Nanobody substitutions against a BrnT family toxin

The target is a BrnT family toxin from a Terriglobia bacterium. Its binding site combines strands rich in acidic residues with neighbouring loops and helices. All structures and outcomes here are computed predictions, untested by experiment.

Target sequence: MNFDWDDANRKHVARHAIGQEEAEDALLIEPSEFELQDHDREDRGLCFGRSRRGRLLTVFYTVRRGKTRVVTAYDMTKEQQLLYFEGQ

Starting nanobody sequence: QVQLVETGGGLVQAGGSLRLSCATSGFSVRSNYMGWYRQAPGKERELVASIRVLGYTNYADSVKGRFTISRDNAKNTISLEMNSLKPDDTAVYYCNIVGSGYRFRSNWGQGTQVTVSS

Co-folded model of the target and the binder:
């Protein structure tokens, strides 16, 4: 995956104390994935995954010009962790 | 009811090509992370190719540059183009959902046998 980072999305994930590398890891390391339908703008992927250090993350992403753009990321909720581990 | 039907396997000589197909029903390939797995005798089932919901593909190192996964949303199918086949590619090939649906869906197809002779 080639990633599309700028100040906007980097700052957005940083609000949740999430680094760029952690969000990237969650899209690559044992991901579970669902499609989000966004008829007004663009298709978005919802991904549950983990960082290389084991942090459990929810990542929303899109594809722009062949690059992966992280829209937002945050720590999985308890309910999301249940879904993630039941899917493993 | 979820069903997965793999076809297109056969016996080929090393260096040959095959195209596998996976017909799915009971869910949409458009909306799911899909993969091709293989299992050789005495080995664990391994993911060899996958296609993400938004179209990214990934391949095991052993098949990179030789295998291509594709998806046809209108036919609700995924395919695996296999080129430059090697004896080590001999296995039963399966398709399924990757990730959270995988374990809950314990619903593997019969698979399709690929045999590559030297």
């Amino acid at each position: 995956m080639n990633f599309d980072w700028d100040d906007a999305n980097r700052k957005h994930v940083a609000r949740h104390a999430i680094g760029q590398e952690e969000a990237e890891d969650a899209l690559l390391i044992e991901p579970s994935e669902f499609e989000l339908q966004d008829h007004d703008r663009e298709d978005r992927g919802l991904c549950f995954g983990r960082s290389r250090r084991g942090r459990l993350l929810t990542v929303f992403y899109t594809v722009r010009r062949g690059k992966t753009r992280v829209v937002t990321a945050y720590d999985m909720t308890k309910e999301q962790q249940l879904l993630y581990f039941e899917g493993q | 009811q979820v069903q997965l039907v793999e076809t297109g396997g056969g016996l080929v000589q090393a260096g040959g090509s095959l195209r596998l197909s996976c017909a799915t029903s009971g869910f949409s390939v458009r909306s799911n992370y899909m993969g091709w797995y293989r299992q050789a005798p005495g080995k664990e089932r391994e993911l060899v190719a996958s296609i993400r919901v938004l179209g990214y593909t990934n391949y095991a190192d052993s098949v990179k540059g030789r295998f291509t996964i594709s998806r046809d949303n209108a036919k609700n199918t995924i395919s695996l183009e296999m080129n430059s086949l090697k004896p080590d590619d001999t296995a039963v090939y399966y398709c399924n959902i990757v990730g959270s649906g995988y374990r809950f869906r314990s619903n593997w197809g019969q698979g399709t046998q690929v045999t590559v002779s030297s």

Residues are numbered sequentially along each chain, not by an antibody scheme. The nanobody starts with Arg30 and Tyr33 of its first binding loop (CDR1), Arg52, Val53, Leu54 and Tyr56 of CDR2, and Ser100 of CDR3 against the target. Each design is made from and compared with the current lead, the best design so far.

How would you describe the impact of Arg52→Lys/Tyr56→Thr on predicted binding? Negative, most likely. In the starting CDR2, Arg52 forms a salt bridge with target Glu33 and hydrogen-bonds to the Leu27 backbone, while Tyr56 rests on target Met1, Val63 and Thr68. The variant cannot be placed reliably. Lysine's more limited hydrogen bonding or the missing aromatic ring could be responsible, and neither substitution is kept.

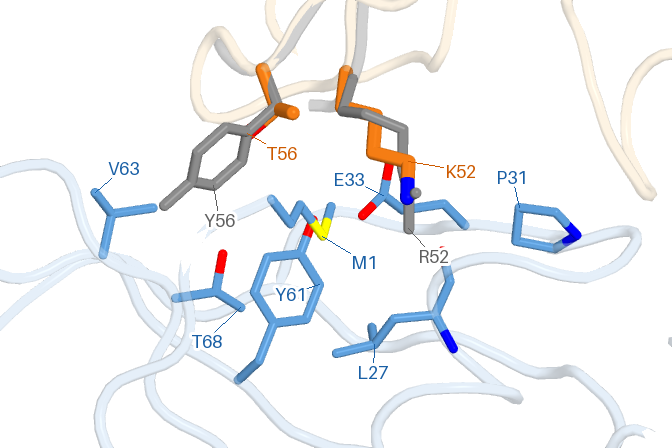
Arg52→Lys/Tyr56→Thr is overlaid on the earlier pose, with old side chains gray, new ones orange and target residues, including Leu27, Glu33 and Val63, blue. The close-ups each come from a single predicted structure, whose polar contacts are dashed; the description keeps to bonds found in a majority of the models.

Does the Tyr33→Lys design gain or lose affinity? It is predicted to lose affinity. The CDR1 tyrosine lies against target Pro31 and Glu33, and no dependable pose emerges with lysine. A positive charge might seem suited to the glutamate, but a flat ring probably covers the proline better. Tyr33 stays.

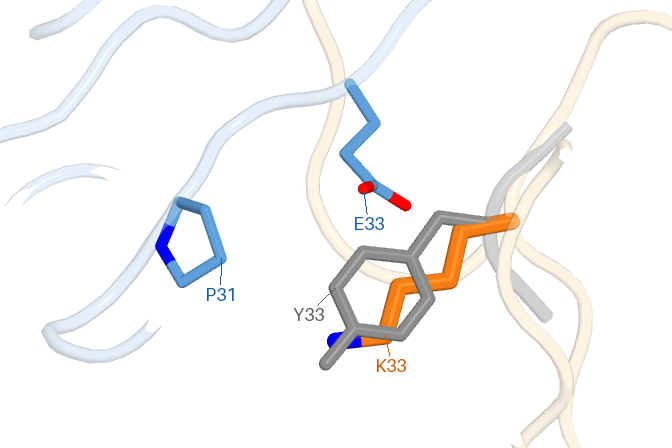
Tyr33→Lys is shown with target Pro31 and Glu33.

Is the Arg30→Glu design expected to keep, gain or lose binding? It is expected to lose binding. Arg30 in CDR1 forms salt bridges with target Glu35 and Asp43. The variant's position is uncertain, but placing a negative charge beside these acids plausibly turns attraction into repulsion. The starting design remains the current lead.

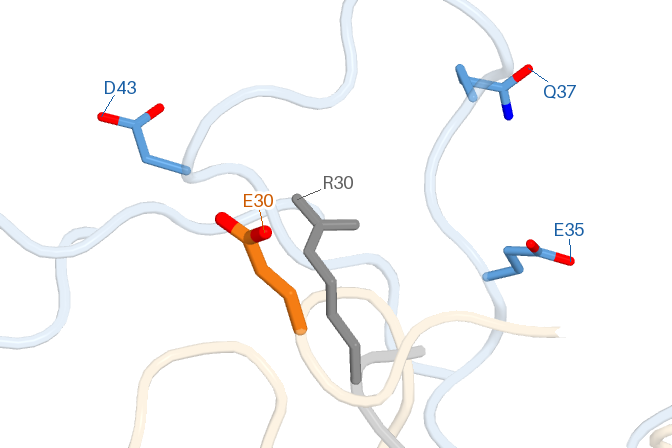
Arg30→Glu is shown with target Glu35, Gln37 and Asp43.

How does Asn32→Arg fare against the current lead? It fares far better in the prediction and is carried forward. The CDR1 asparagine has no lasting contact, whereas arginine lies against target Phe34 and hydrogen-bonds to the backbones of Glu33 and Gln88. Its length and hydrogen-bond donors seem to let it link the strand to the target's tail.

Its neighbours adjust too. Binder Ser31 gains a backbone hydrogen bond with target Glu35, and binder Arg30 and Val53 now meet target Leu36, giving up their respective salt bridge and packing with Glu35.

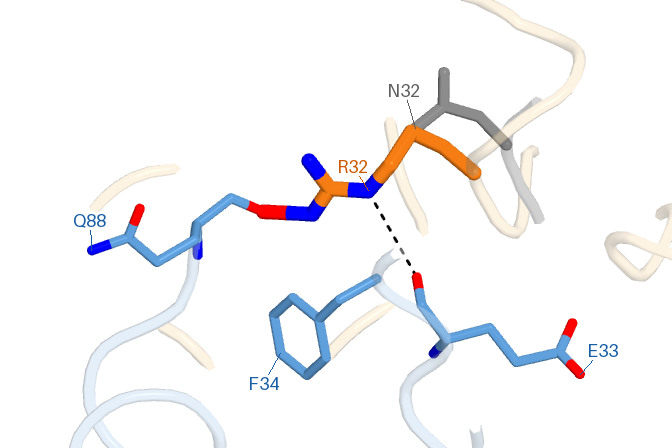
Asn32→Arg is shown with target Glu33, Phe34 and Gln88.

Does binding survive Arg32→Ser/Ser100→Thr intact? No, it is predicted to weaken, and the pair is dropped. Serine at binder position 32 holds none of the arginine's contacts. In CDR3, Thr100 keeps the hydrogen bond to the target Tyr84 backbone and adds bonds to target Ser32. Losing the arginine is the likelier cause, although neither substitution is tested alone.

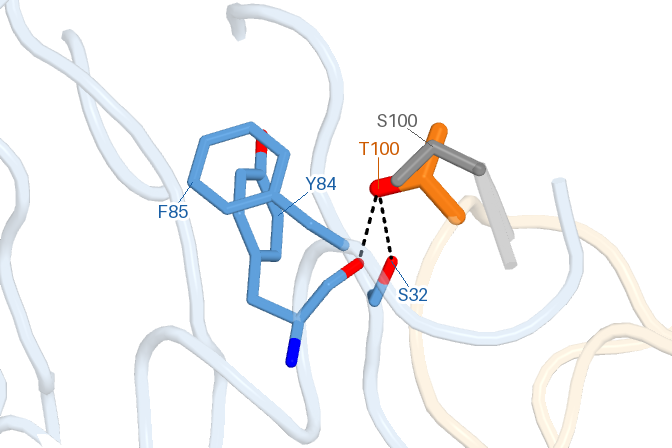
Ser100→Thr is shown with target Ser32, Tyr84 and Phe85.

Would you estimate that Leu54→Tyr improves, impairs or maintains binding? It greatly impairs computed binding. Leu54 in CDR2 nestles between target Asp43 to Gly45 and Tyr61 to Val63. With tyrosine, no trustworthy arrangement is found, suggesting that this recess cannot take a longer, rigid ring. Leucine is retained.

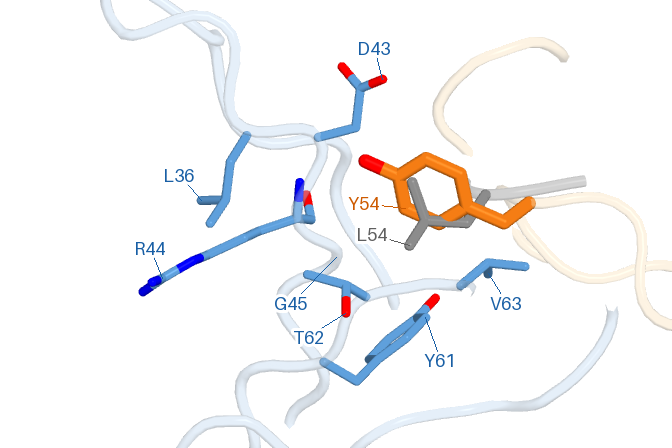
Leu54→Tyr is shown with target Leu36, Asp43 to Gly45 and Tyr61 to Val63.

What impact does Arg103→Lys have on predicted binding? Negligible, most likely, so the current lead stands. Arg103 in CDR3 makes a backbone-to-backbone hydrogen bond with target Glu86, while lysine has no persistent contact. The charge is conserved, but the contacts do not explain why losing that bond costs so little.

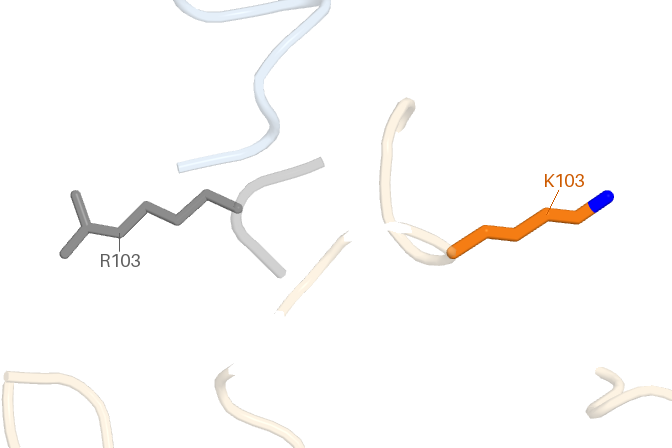
Arg103→Lys is shown with the old binder overlaid on the new pose and no target residue near enough to draw.

Does the Arg52→Val design gain or lose affinity? It loses a great deal of predicted affinity and is set aside. Arg52 touches target Pro31, pairs with Glu33 and hydrogen-bonds to the Leu27 backbone. The valine variant has no reliable pose, probably because a short, nonpolar side chain supplies neither the reach nor the polar bonds.

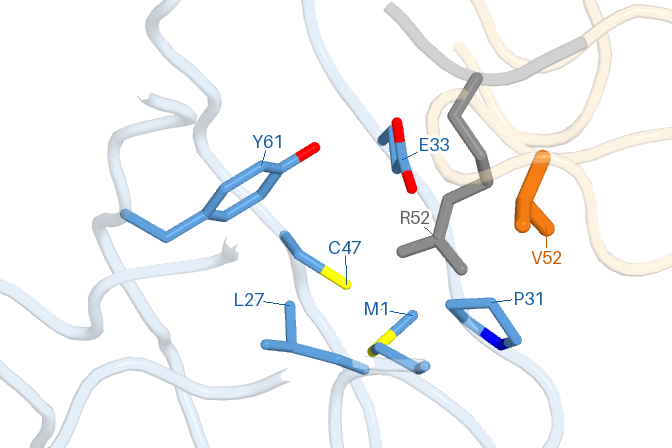
Arg52→Val is shown with target residues including Leu27, Pro31 and Glu33.

Should the Tyr102→Gln design be expected to keep, gain or lose binding? It is expected to gain binding, and it becomes the current lead. The CDR3 tyrosine leans on target Glu86, whereas glutamine's backbone hydrogen-bonds to the backbones of target Phe85 and Glu86. Binder Arg32 also gains a hydrogen bond to target Gln88. Removing the ring may let the two main chains settle together.

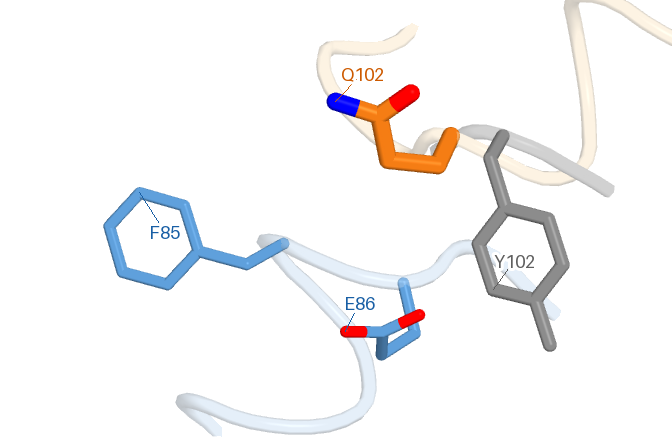
Tyr102→Gln is shown with target Phe85 and Glu86.

How does Leu54→Val/Gly99→Leu compare with the current lead? It is predicted to fare far worse, and neither substitution is kept. Leu54 fills the recess by target Gly45 and Tyr61, while Gly99 in CDR3 only grazes target Pro31 and Ser32. The variant cannot be positioned with confidence. Valine may underfill the recess, or leucine may crowd the space by the glycine; the effects cannot be separated.

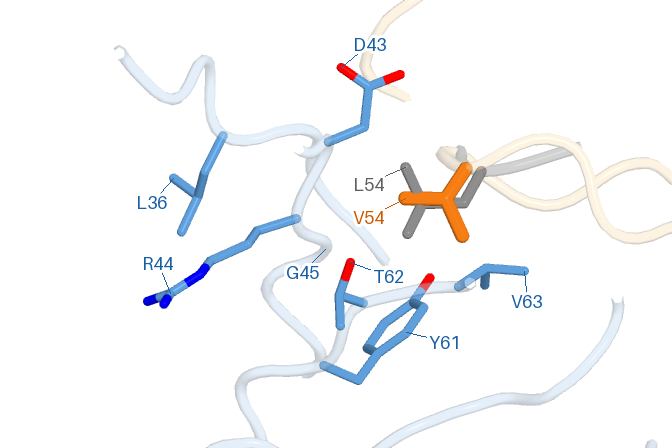
Leu54→Val is shown with target Leu36, Asp43 to Gly45 and Tyr61 to Val63.

Does binding survive Val98→Ile intact? Yes, modelled binding is about the same, and the current lead keeps valine. Either CDR3 side chain merely brushes target Pro31 and Ser32. Elsewhere, binder Arg52 and Tyr56 gain contacts with target Met1, while Tyr56 loses its packing on target Val63 and its bonds to the Gly66 and Thr68 backbones, with no evident net effect.

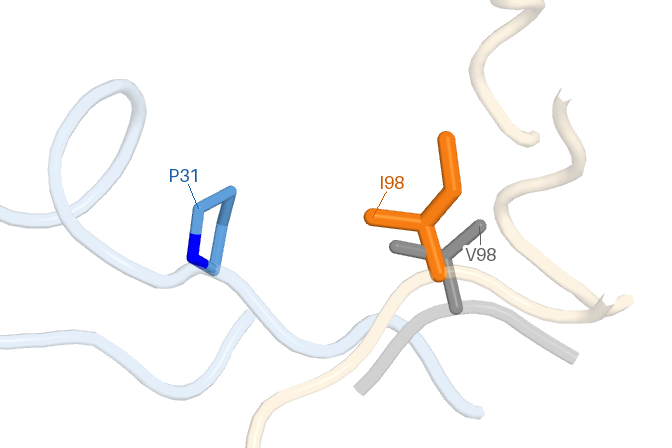
Val98→Ile is shown with target Pro31.

Is Phe104→Leu likely to improve, impair or maintain binding? It improves predicted binding and is carried forward. This CDR3 residue shifts its contact from target Gly87 to Gln88, so leucine may fit the end of the target chain better. Binder Arg30 gains contact with target Glu35 and a salt bridge with Asp43, and binder Arg32 moves its Gln88 hydrogen bond to that residue's backbone. Binder Ser100 loses its bond to the target Tyr84 backbone. The benefit may therefore be partly indirect.

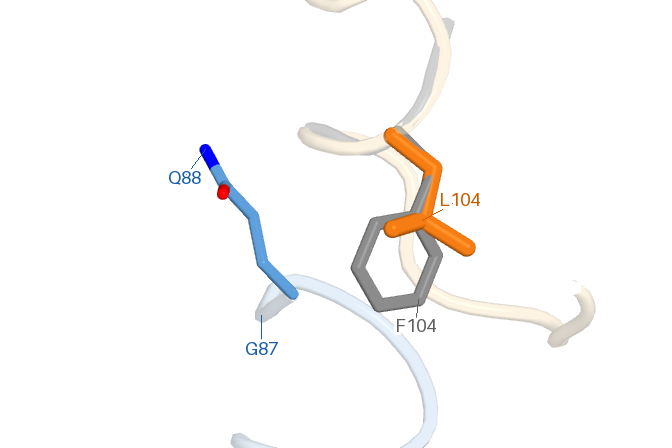
Phe104→Leu is shown with target Gly87 and Gln88.

How would you describe the impact of Val98→Ile/Ser100→Ile on predicted binding? Positive, most likely, and this design becomes the current lead. Binder position 98 still hardly reaches the target. Ser100 hydrogen-bonds with target Ser32 and Tyr84 and touches the latter, whereas Ile100 lies against Glu30, Tyr84 and Phe85. Binder Arg32 gains a bond to the target Glu33 backbone, and binder Arg30 loses its salt bridge with target Asp43. Since Val98→Ile alone is neutral in an earlier lead, the gain probably comes from Ile100 covering the aromatic patch.

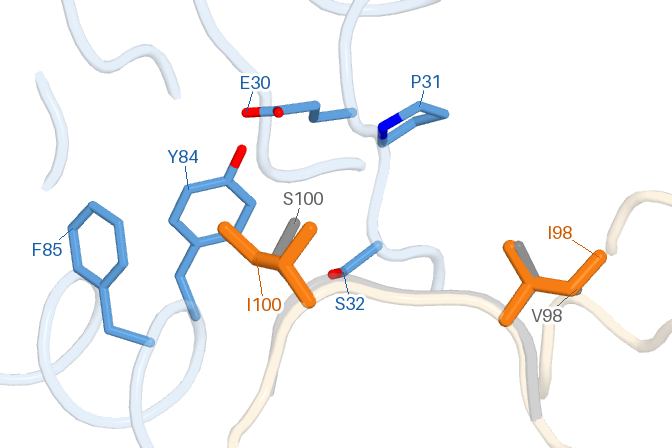
Val98→Ile/Ser100→Ile is shown with target Glu30, Pro31, Ser32, Tyr84 and Phe85.

Does the Ile98→Leu/Ile100→Arg design gain or lose affinity? It is predicted to lose affinity, so both isoleucines stay. Leu98 only skims target Pro31. Arg100 keeps contact with target Tyr84 and Phe85, forms a salt bridge with Glu30 and bonds through its backbone to Ser32. Binder Ser31 gains packing on target Glu35, while binder Arg52 leaves target Met1. These contacts do not readily explain the loss, though partly burying a charge may cost more than the salt bridge returns.

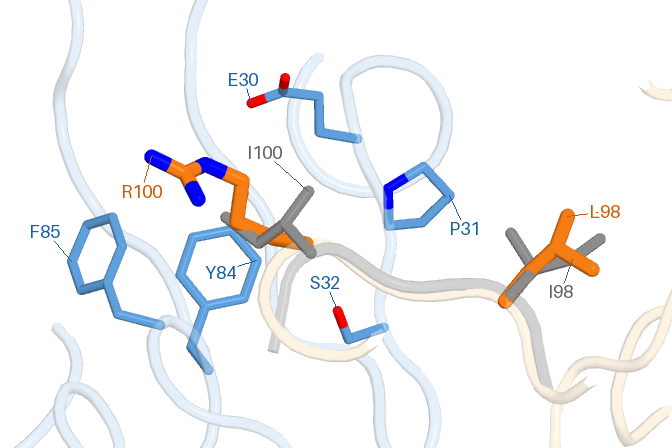
Ile98→Leu/Ile100→Arg is shown with target Glu30, Pro31, Ser32, Tyr84 and Phe85.

How does Arg52→Tyr fare beside the current lead? It fares far worse in the prediction and is discarded. Arg52 contacts target Met1 and Pro31 while bonding to Glu33 and the Leu27 backbone. Tyrosine yields no convincing pose. Together with the valine result, this suggests that the site needs arginine's charge and hydrogen-bond geometry, which bulk cannot replace.

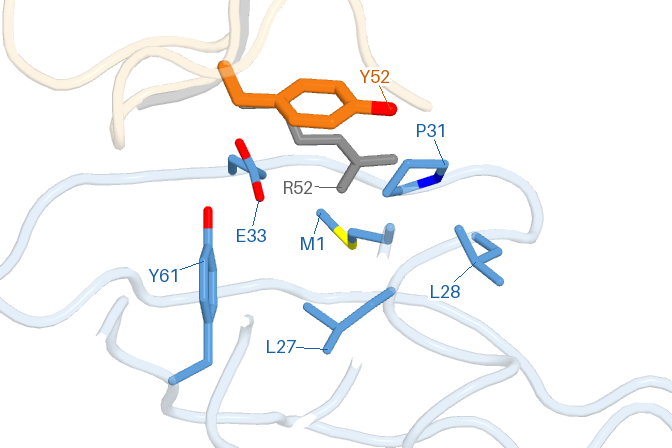
Arg52→Tyr is overlaid on the earlier pose, with target residues including Met1, Leu27, Pro31 and Glu33.

Does binding survive Arg30→His intact? Yes, it is predicted to hold, and the current lead is unchanged. By now Arg30 makes only glancing contact with target Asp43, and histidine is similarly loose beside Glu35 and Gln37. Binder Gln102 gains packing on target Glu86. A full positive charge seems dispensable here, even though glutamate is unfavourable in the starting design.

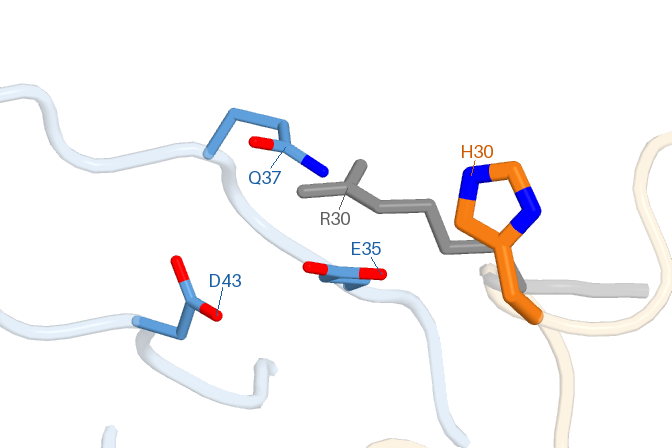
Arg30→His is shown with target Glu35, Gln37 and Asp43.

Would you estimate that Arg32→Tyr improves, impairs or maintains binding? It severely impairs predicted binding, so arginine stays. Tyrosine still lies against target Phe34 but lacks the hydrogen bonds to the Glu33 and Gln88 backbones. Binder Ile100 also leaves target Glu30, Tyr84 and Phe85 for Phe34, and a regained salt bridge between binder Arg30 and target Asp43 does not compensate. The bonds from Arg32 may help keep CDR3 aligned with its patch.

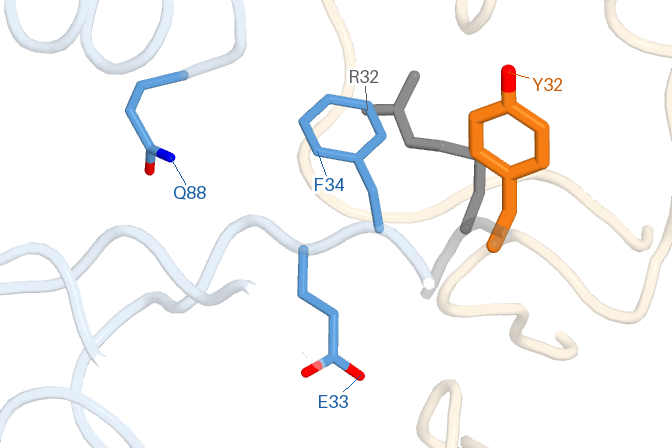
Arg32→Tyr is shown with target Glu33, Phe34 and Gln88.

The best design overall carries Asn32→Arg/Val98→Ile/Ser100→Ile/Tyr102→Gln/Phe104→Leu. It has a confidently modelled interface and is predicted to bind far better than the start.

Final nanobody sequence: QVQLVETGGGLVQAGGSLRLSCATSGFSVRSRYMGWYRQAPGKERELVASIRVLGYTNYADSVKGRFTISRDNAKNTISLEMNSLKPDDTAVYYCNIIGIGQRLRSNWGQGTQVTVSS

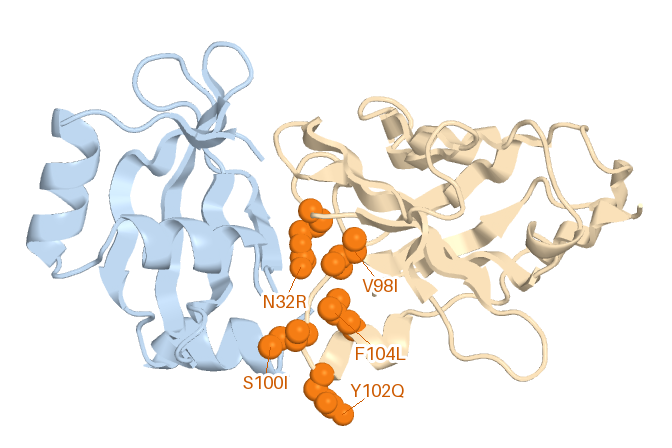
The whole final complex is shown with the target pale blue, the binder pale orange and side chains that differ from the start as orange spheres.

Against this target, the predictions favor a binder anchored by Arg32, Arg52 and Leu54. Both arginines combine packing with hydrogen bonds to the target backbone, and Arg52 also pairs with target Glu33. Leucine appears to have the size and shape for the recess by target Gly45 and Tyr61. Binder Tyr33 supports them with a ring against target Pro31, while the backbones of binder Ser31 and Val53 bond to the adjoining strand.

In CDR3, the predictions favor a nonpolar isoleucine at position 100 against target Tyr84 and Phe85, with glutamine at 102 and leucine at 104 in place of aromatic rings. In this arrangement, the backbone of binder residues 101 to 103 pairs with that of target Tyr84 to Glu86. Binder positions 30, 98 and 103 tolerate modest changes.

The predictions argue against tyrosine at any of the anchors, valine at 52, lysine at 33 and an acid at 30. Serine at 32, lysine at 52, valine at 54 and arginine at 100 are also suspect, although each appears only alongside another substitution.